Student: What are we starting from, and how does the design sit on its target?

The target, a bacterial DUF721 domain-containing protein: MQNTFQKQTDLNPVMEELAHSALGKIIQKARWLMTINRALQNILPAAFAPYCHVMNVDQSILIVGVSNAAIATRIKFISADLIRELHKQTEFVRIQTIHCKVCAKSVRY

The starting design, a 71-residue minibinder: SLSDKLQFLAYLAYTLFDPGRDPNEIAEELPEKMSPEEIERLADEFYEAYERGDEERLEELARRLEEILEQ

Computed backbone of the complex, before any changes:
């Protein structure tokens, strides 16, 4: 936990300006996508997890890259359960649907 | 971790430069062009510049990331 001085520096004009900048928003989105991907990896059945990765969030749609159409079908079948699990964290409550896109490769890092 | 830092850079590059690409493809390209130490350092520099609000540094780092991907 940051001390009072660091909380005060979080409110300085430079920090406030960056939070509104296009580059700052892009960095925030990149970090958010990483946290969603980590959360998805933790709630996916182990049989599916290596074949799936978060690609993007478009409004309320979570776009998941998957290795093949069979995996896409399985994800669609459990998508309501996945969304329910994601909604346990308030930062993910805006995600309402999951769309799958078949990609060349899904790799965990 | 190195894996987390690599994934951050891949999502960042995806968001900055090429939203039509798969972030995993970018994550596979970066280790071909950067050592593990360079990946960790670049990710750390992004985090540090972001935390201190240094927009000029962030723009410099973004250009560096773009140059790496164009190699």

Tutor: All structures and outcomes here are computed predictions, untested by experiment. The binder's first helix lies along a helical stretch of the target, where binder F8, Y11, L12, T15 and L16 cover a mostly nonpolar face formed by target I26, I27, A30, L33 and M34. Binder Y47, Y50 and L58, from helices 3 and 4, extend that cover. To one side, binder D22, P23 and N24 meet the target strand carrying H53 and M55.

Student: What does N24A do to the binder?

Tutor: N24, in helix 2, rests against target H53. The mutant is predicted to improve binding and becomes the best design so far. Alanine keeps that contact, while binder D22 leaves target C103. The amide seems unnecessary, though the contacts do not explain the gain.

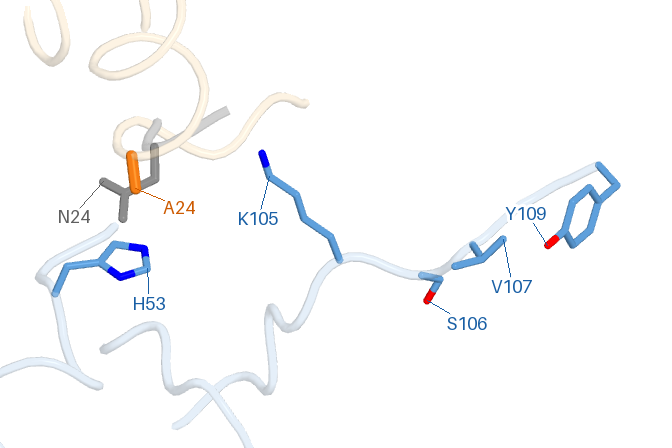
N24A near target H53, K105, V107 and Y109, with the old side chain gray, the new one orange and target residues blue. Each close-up shows one of several predicted models, with close polar atoms joined by dashes; the text counts only contacts that most of the models share.

Student: And D4E+L12I?

Tutor: Both lie in helix 1, where D4 forms a salt bridge with target R38 and L12 touches target I27 and A30. This is expected to be a weaker binder, so it is dropped. The new residues keep those partners, but binder Y50 loses its hydrogen bond and packing with target Q28. The fit may have shifted, and either edit could be responsible.

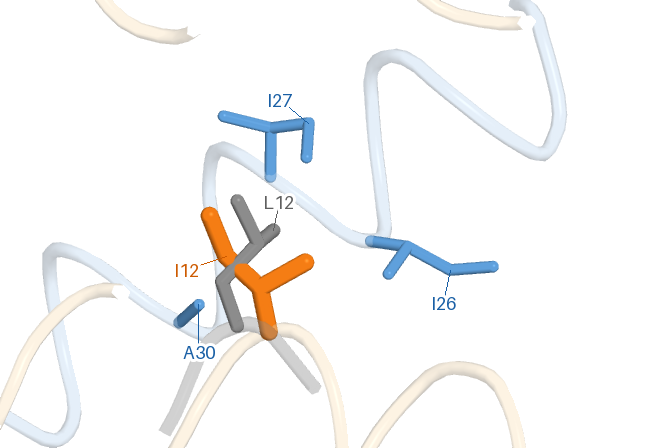
L12I beside target I26, I27 and A30.

Student: What about Y11S?

Tutor: Y11, in helix 1, nestles among target A30, L33, M34, N37 and V54, and hydrogen-bonds to the V54 backbone. The predicted loss is large, and tyrosine stays. The mutant cannot be placed reliably on the target. Serine is probably too short to fill the space or carry its hydroxyl to the strand.

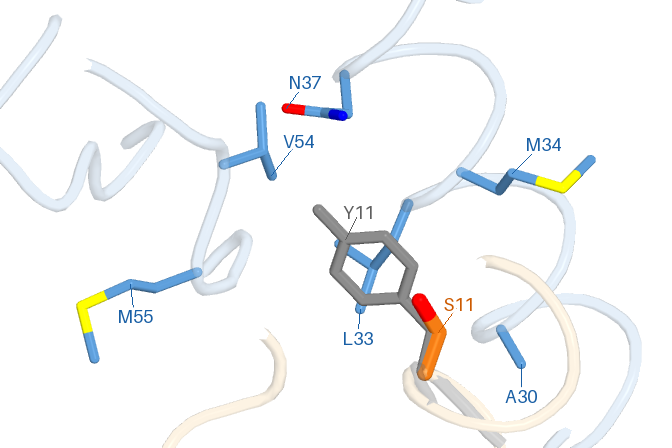
Y11S overlaid on the earlier pose, among target A30, L33, M34, N37 and V54.

Student: How does D22T fare?

Tutor: D22, in the loop before helix 2, hydrogen-bonds to target H53 and touches both it and M55. Predicted binding is about unchanged, so aspartate remains. Threonine leaves H53 and lies against target M55 and C103, while binder Y14 moves from target N56 to M55. The hydrogen bond appears replaceable.

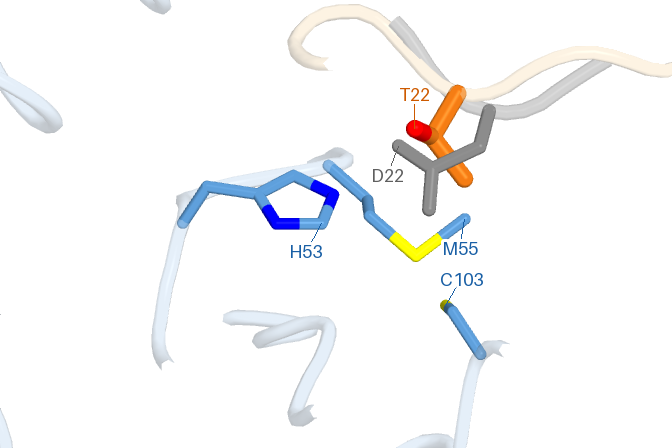
D22T with target H53, M55 and C103.

Student: What happens with Y14R+P23K?

Tutor: Y14 in helix 1 contacts target N56, and P23 in helix 2 contacts target M55. The pair is predicted to impair binding severely and is discarded. No dependable bound arrangement emerges. Flexible, positive side chains may pack poorly here, and removing proline may loosen the start of helix 2, but the effects cannot be separated.

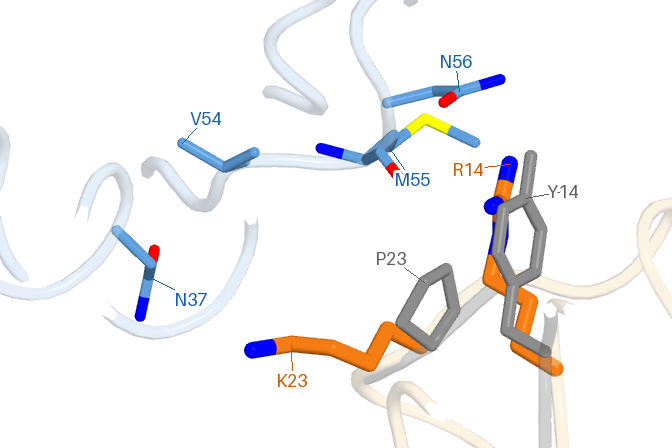
Y14R+P23K overlaid on the earlier pose, near target N37, V54, M55 and N56.

Student: And Y11L+Y50F?

Tutor: Y11 bridges the target's helix and strand, while Y50, in helix 3, touches target G24, I27 and Q28 and hydrogen-bonds to Q28. The result is a predicted loss, and neither edit is kept. Leucine reaches only target L33 and M34, and phenylalanine meets target I27, Q28 and R31. Both tyrosines' hydrogen bonds vanish, as does binder D4's salt bridge. Reduced reach at position 11 is a plausible cause, though it is not isolated.

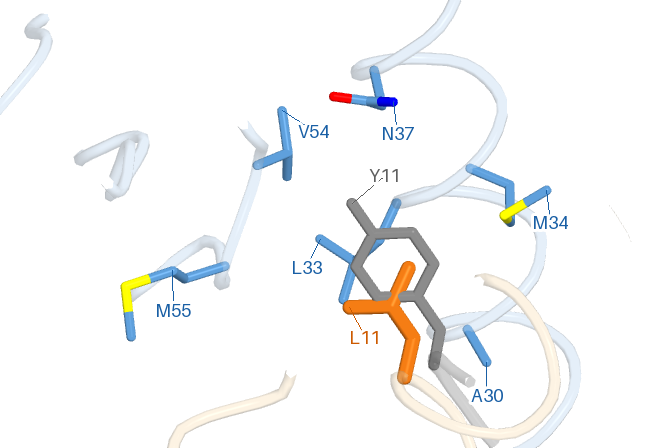
Y11L among target A30, L33, M34, N37 and V54.

Student: What does Q7E+T15L do?

Tutor: In helix 1, Q7 touches target M34, and T15 touches target I26 and K29. This is expected to be a much stronger binder and becomes the best design so far. Leucine keeps threonine's partners and adds target A30 and L33, plausibly covering the nonpolar face more fully. Glutamate retains M34 and hydrogen-bonds to target N37, and binder E51 gains a salt bridge with target R31. This mutant alone cannot divide the credit.

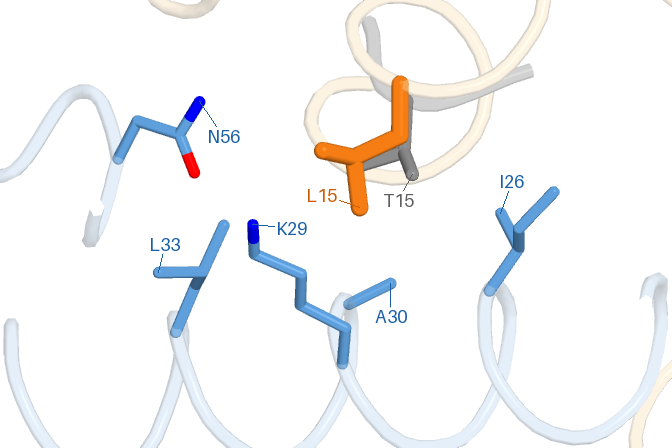
T15L among target I26, K29, A30 and L33.

Student: What about L12I by itself?

Tutor: L12 now touches just target I27. Predicted binding holds level, and leucine stays. Isoleucine keeps that contact, so either shape seems acceptable. This points toward D4E in the earlier pair, although the surrounding design has since changed.

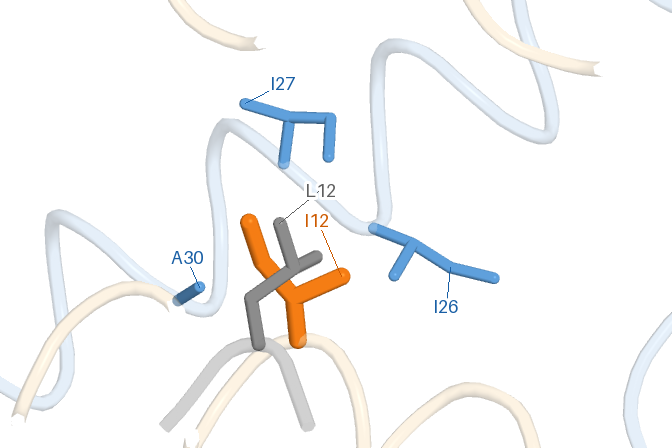
L12I near target I26, I27 and A30.

Student: How does D22K+L58V turn out?

Tutor: D22 hydrogen-bonds to target H53, and L58, in helix 4, lies against target L23 and I27. There is a large predicted loss, so both edits are dropped. Valine keeps leucine's partners, but lysine moves to target M55 and C103, while binder Y14 and P23 lose target N56 and M55, respectively. That disturbance suggests lysine is the problem, without clearing valine.

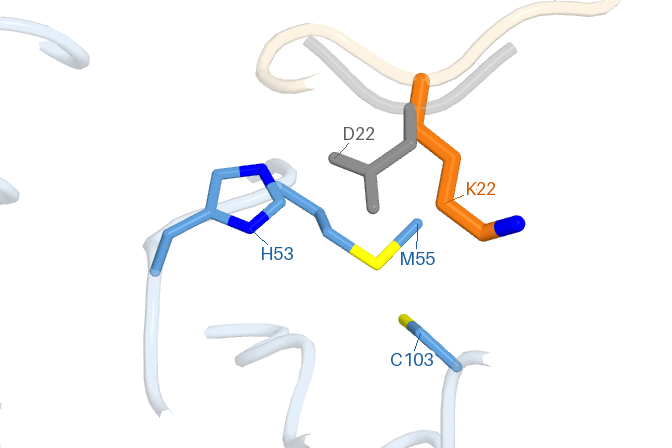
D22K beside target H53, M55 and C103.

Student: And E7Q, which restores the starting residue?

Tutor: E7 touches target M34 and hydrogen-bonds to target N37. No appreciable change in binding is predicted, and E7 is carried forward. Glutamine keeps M34 but lacks the hydrogen bond, so T15L probably supplies most of the earlier pair's gain.

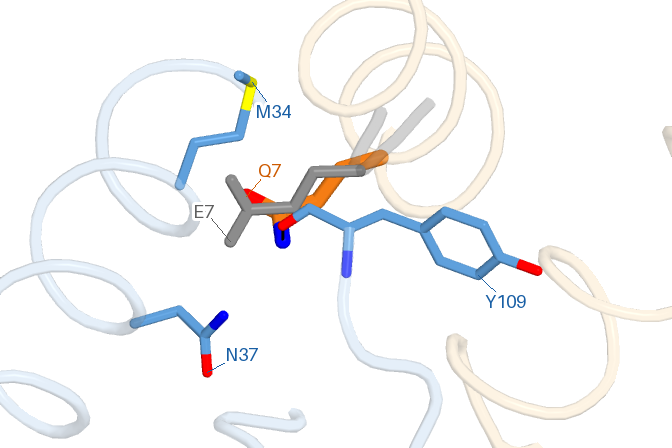
E7Q with target M34, N37 and Y109.

Student: What does L58M do?

Tutor: L58 covers target L23 and I27. The mutant is expected to bind about equally well, so leucine remains. Methionine meets the same residues, suggesting that another sizeable nonpolar side chain can serve.

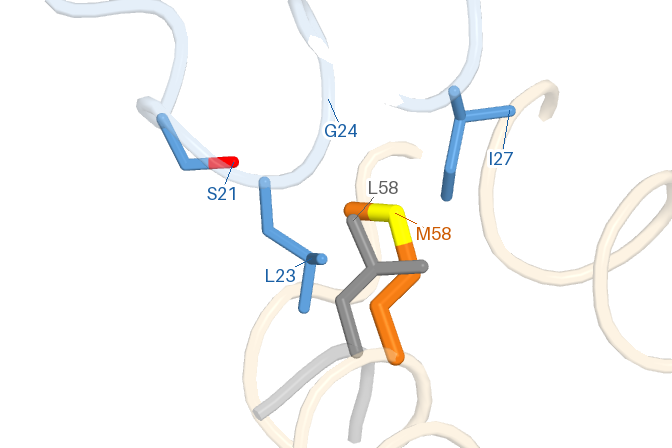
L58M near target S21, L23, G24 and I27.

Student: And E28D?

Tutor: E28, in helix 2, leans on target Y109. Predicted binding is essentially the same, and the edit is not adopted. The shorter aspartate makes no lasting target contact, so touching this target loop probably adds little.

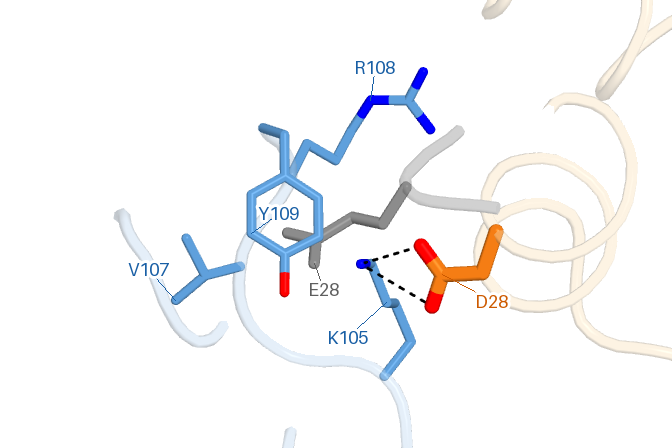
E28D near target K105, V107, R108 and Y109.

Student: What happens with D22L?

Tutor: D22 still rests on target H53 and hydrogen-bonds to it. This is expected to be a much weaker binder and is discarded. The binder shifts, leucine settles against target M55 and C103, and binder Y14 and P23 again leave the target strand. Threonine also gives up H53 without a penalty, albeit in an earlier design, so that loss is an insufficient explanation. More likely, a small polar residue supports the turn into helix 2, while bulkier ones displace their neighbors.

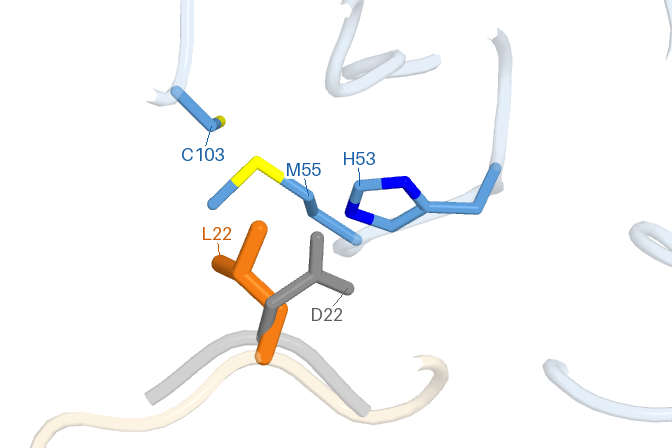
D22L with target H53, M55 and C103, the old binder overlaid on the new pose.

Student: How about I26L+E51R?

Tutor: Binder I26, in helix 2, has no persistent target contact, while E51, in helix 3, pairs with target R31. The predicted effect is neutral, and neither edit is kept. Leucine also stays off the target, and arginine only grazes target M15. Since reversing the charge is tolerated, the salt bridge seems dispensable.

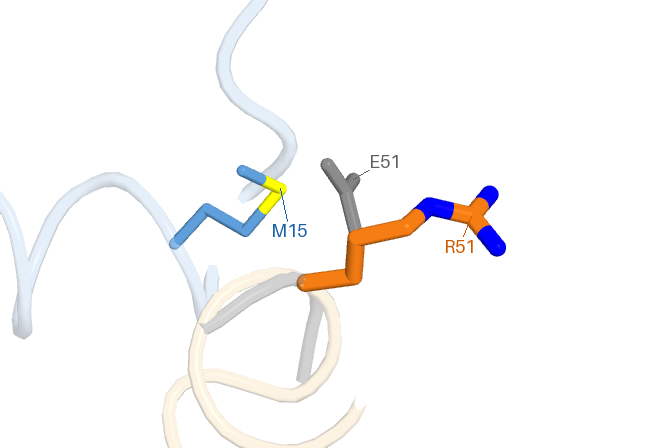
E51R near target M15, the old binder overlaid on the new pose.

Student: And Y50H+E51Q?

Tutor: Y50 now lies against target G24 and I27, next to binder E51's salt bridge. Binding is predicted to stay similar, so the best design so far stands. Histidine keeps both contacts and adds target Q28, while glutamine makes no sustained contact. Binder E7 also gains a salt bridge with target R38. A smaller flat ring apparently serves at position 50.

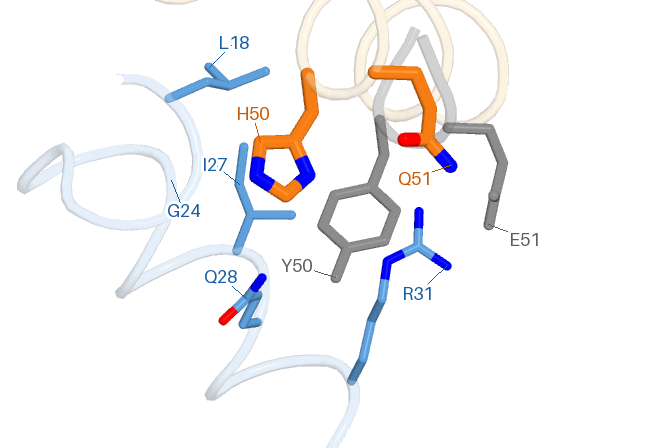
Y50H+E51Q near target G24, I27, Q28 and R31.

Student: What does Y50I do?

Tutor: It replaces the same ring over target G24 and I27. The edit is predicted to impair binding, so tyrosine stays. Isoleucine holds I27 but loses G24, and binder E51's salt bridge disappears. Other mutants shed that bridge without cost, so shape is the likelier reason: a flat ring can lie over glycine's exposed backbone better than a branched side chain can.

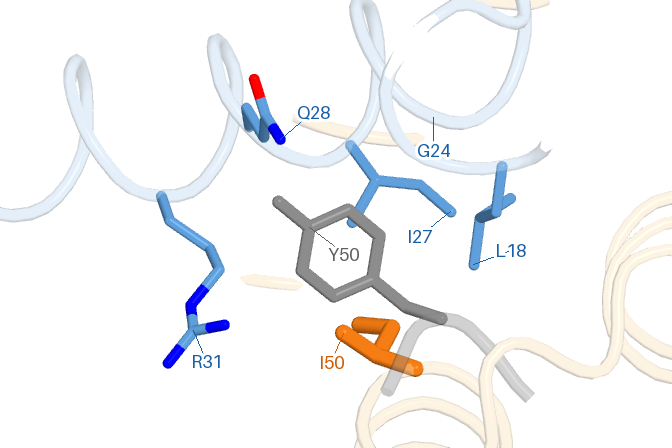
Y50I near target G24, I27, Q28 and R31.

Student: Which design comes out best overall?

Tutor: The one carrying Q7E+T15L+N24A. It is expected to be a much stronger binder than the start, and its interface is predicted with confidence.

Its sequence: SLSDKLEFLAYLAYLLFDPGRDPAEIAEELPEKMSPEEIERLADEFYEAYERGDEERLEELARRLEEILEQ

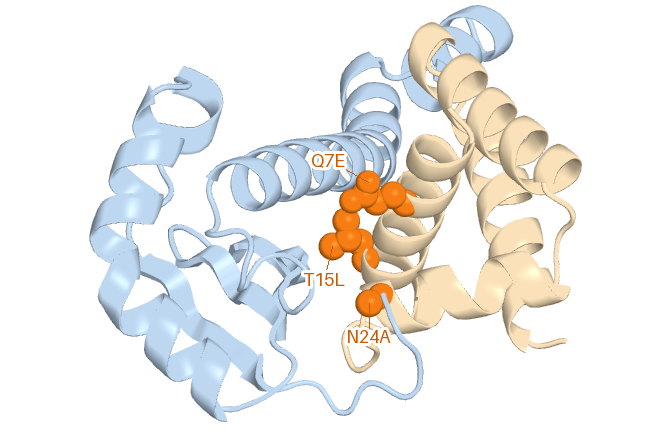
The final complex, with the target pale blue, the binder pale orange and side chains that differ from the start as orange spheres.

Student: So what does this target want from a binder?

Tutor: The predictions favor broad nonpolar cover of the target helix from L23 to M34. On the binder, that means leucine at 15 and tyrosine at 11, which also hydrogen-bonds to the target's V54 backbone. Binder F8 and L16 share this face, though no mutant tests them. Leucine or isoleucine suits position 12, leucine or methionine suits 58, and a flat ring suits 50.

Against the target strand, the predictions favor a small polar residue at binder position 22, alanine at 24, and keeping Y14 and P23, which are changed only together. The contacts of binder E7, E28 and E51 appear optional, while D4 is safer left alone. The changes to avoid are shrinking Y11, putting a bulky residue at 22, making 14 and 23 both positive, and trading the ring at 50 for a branched side chain.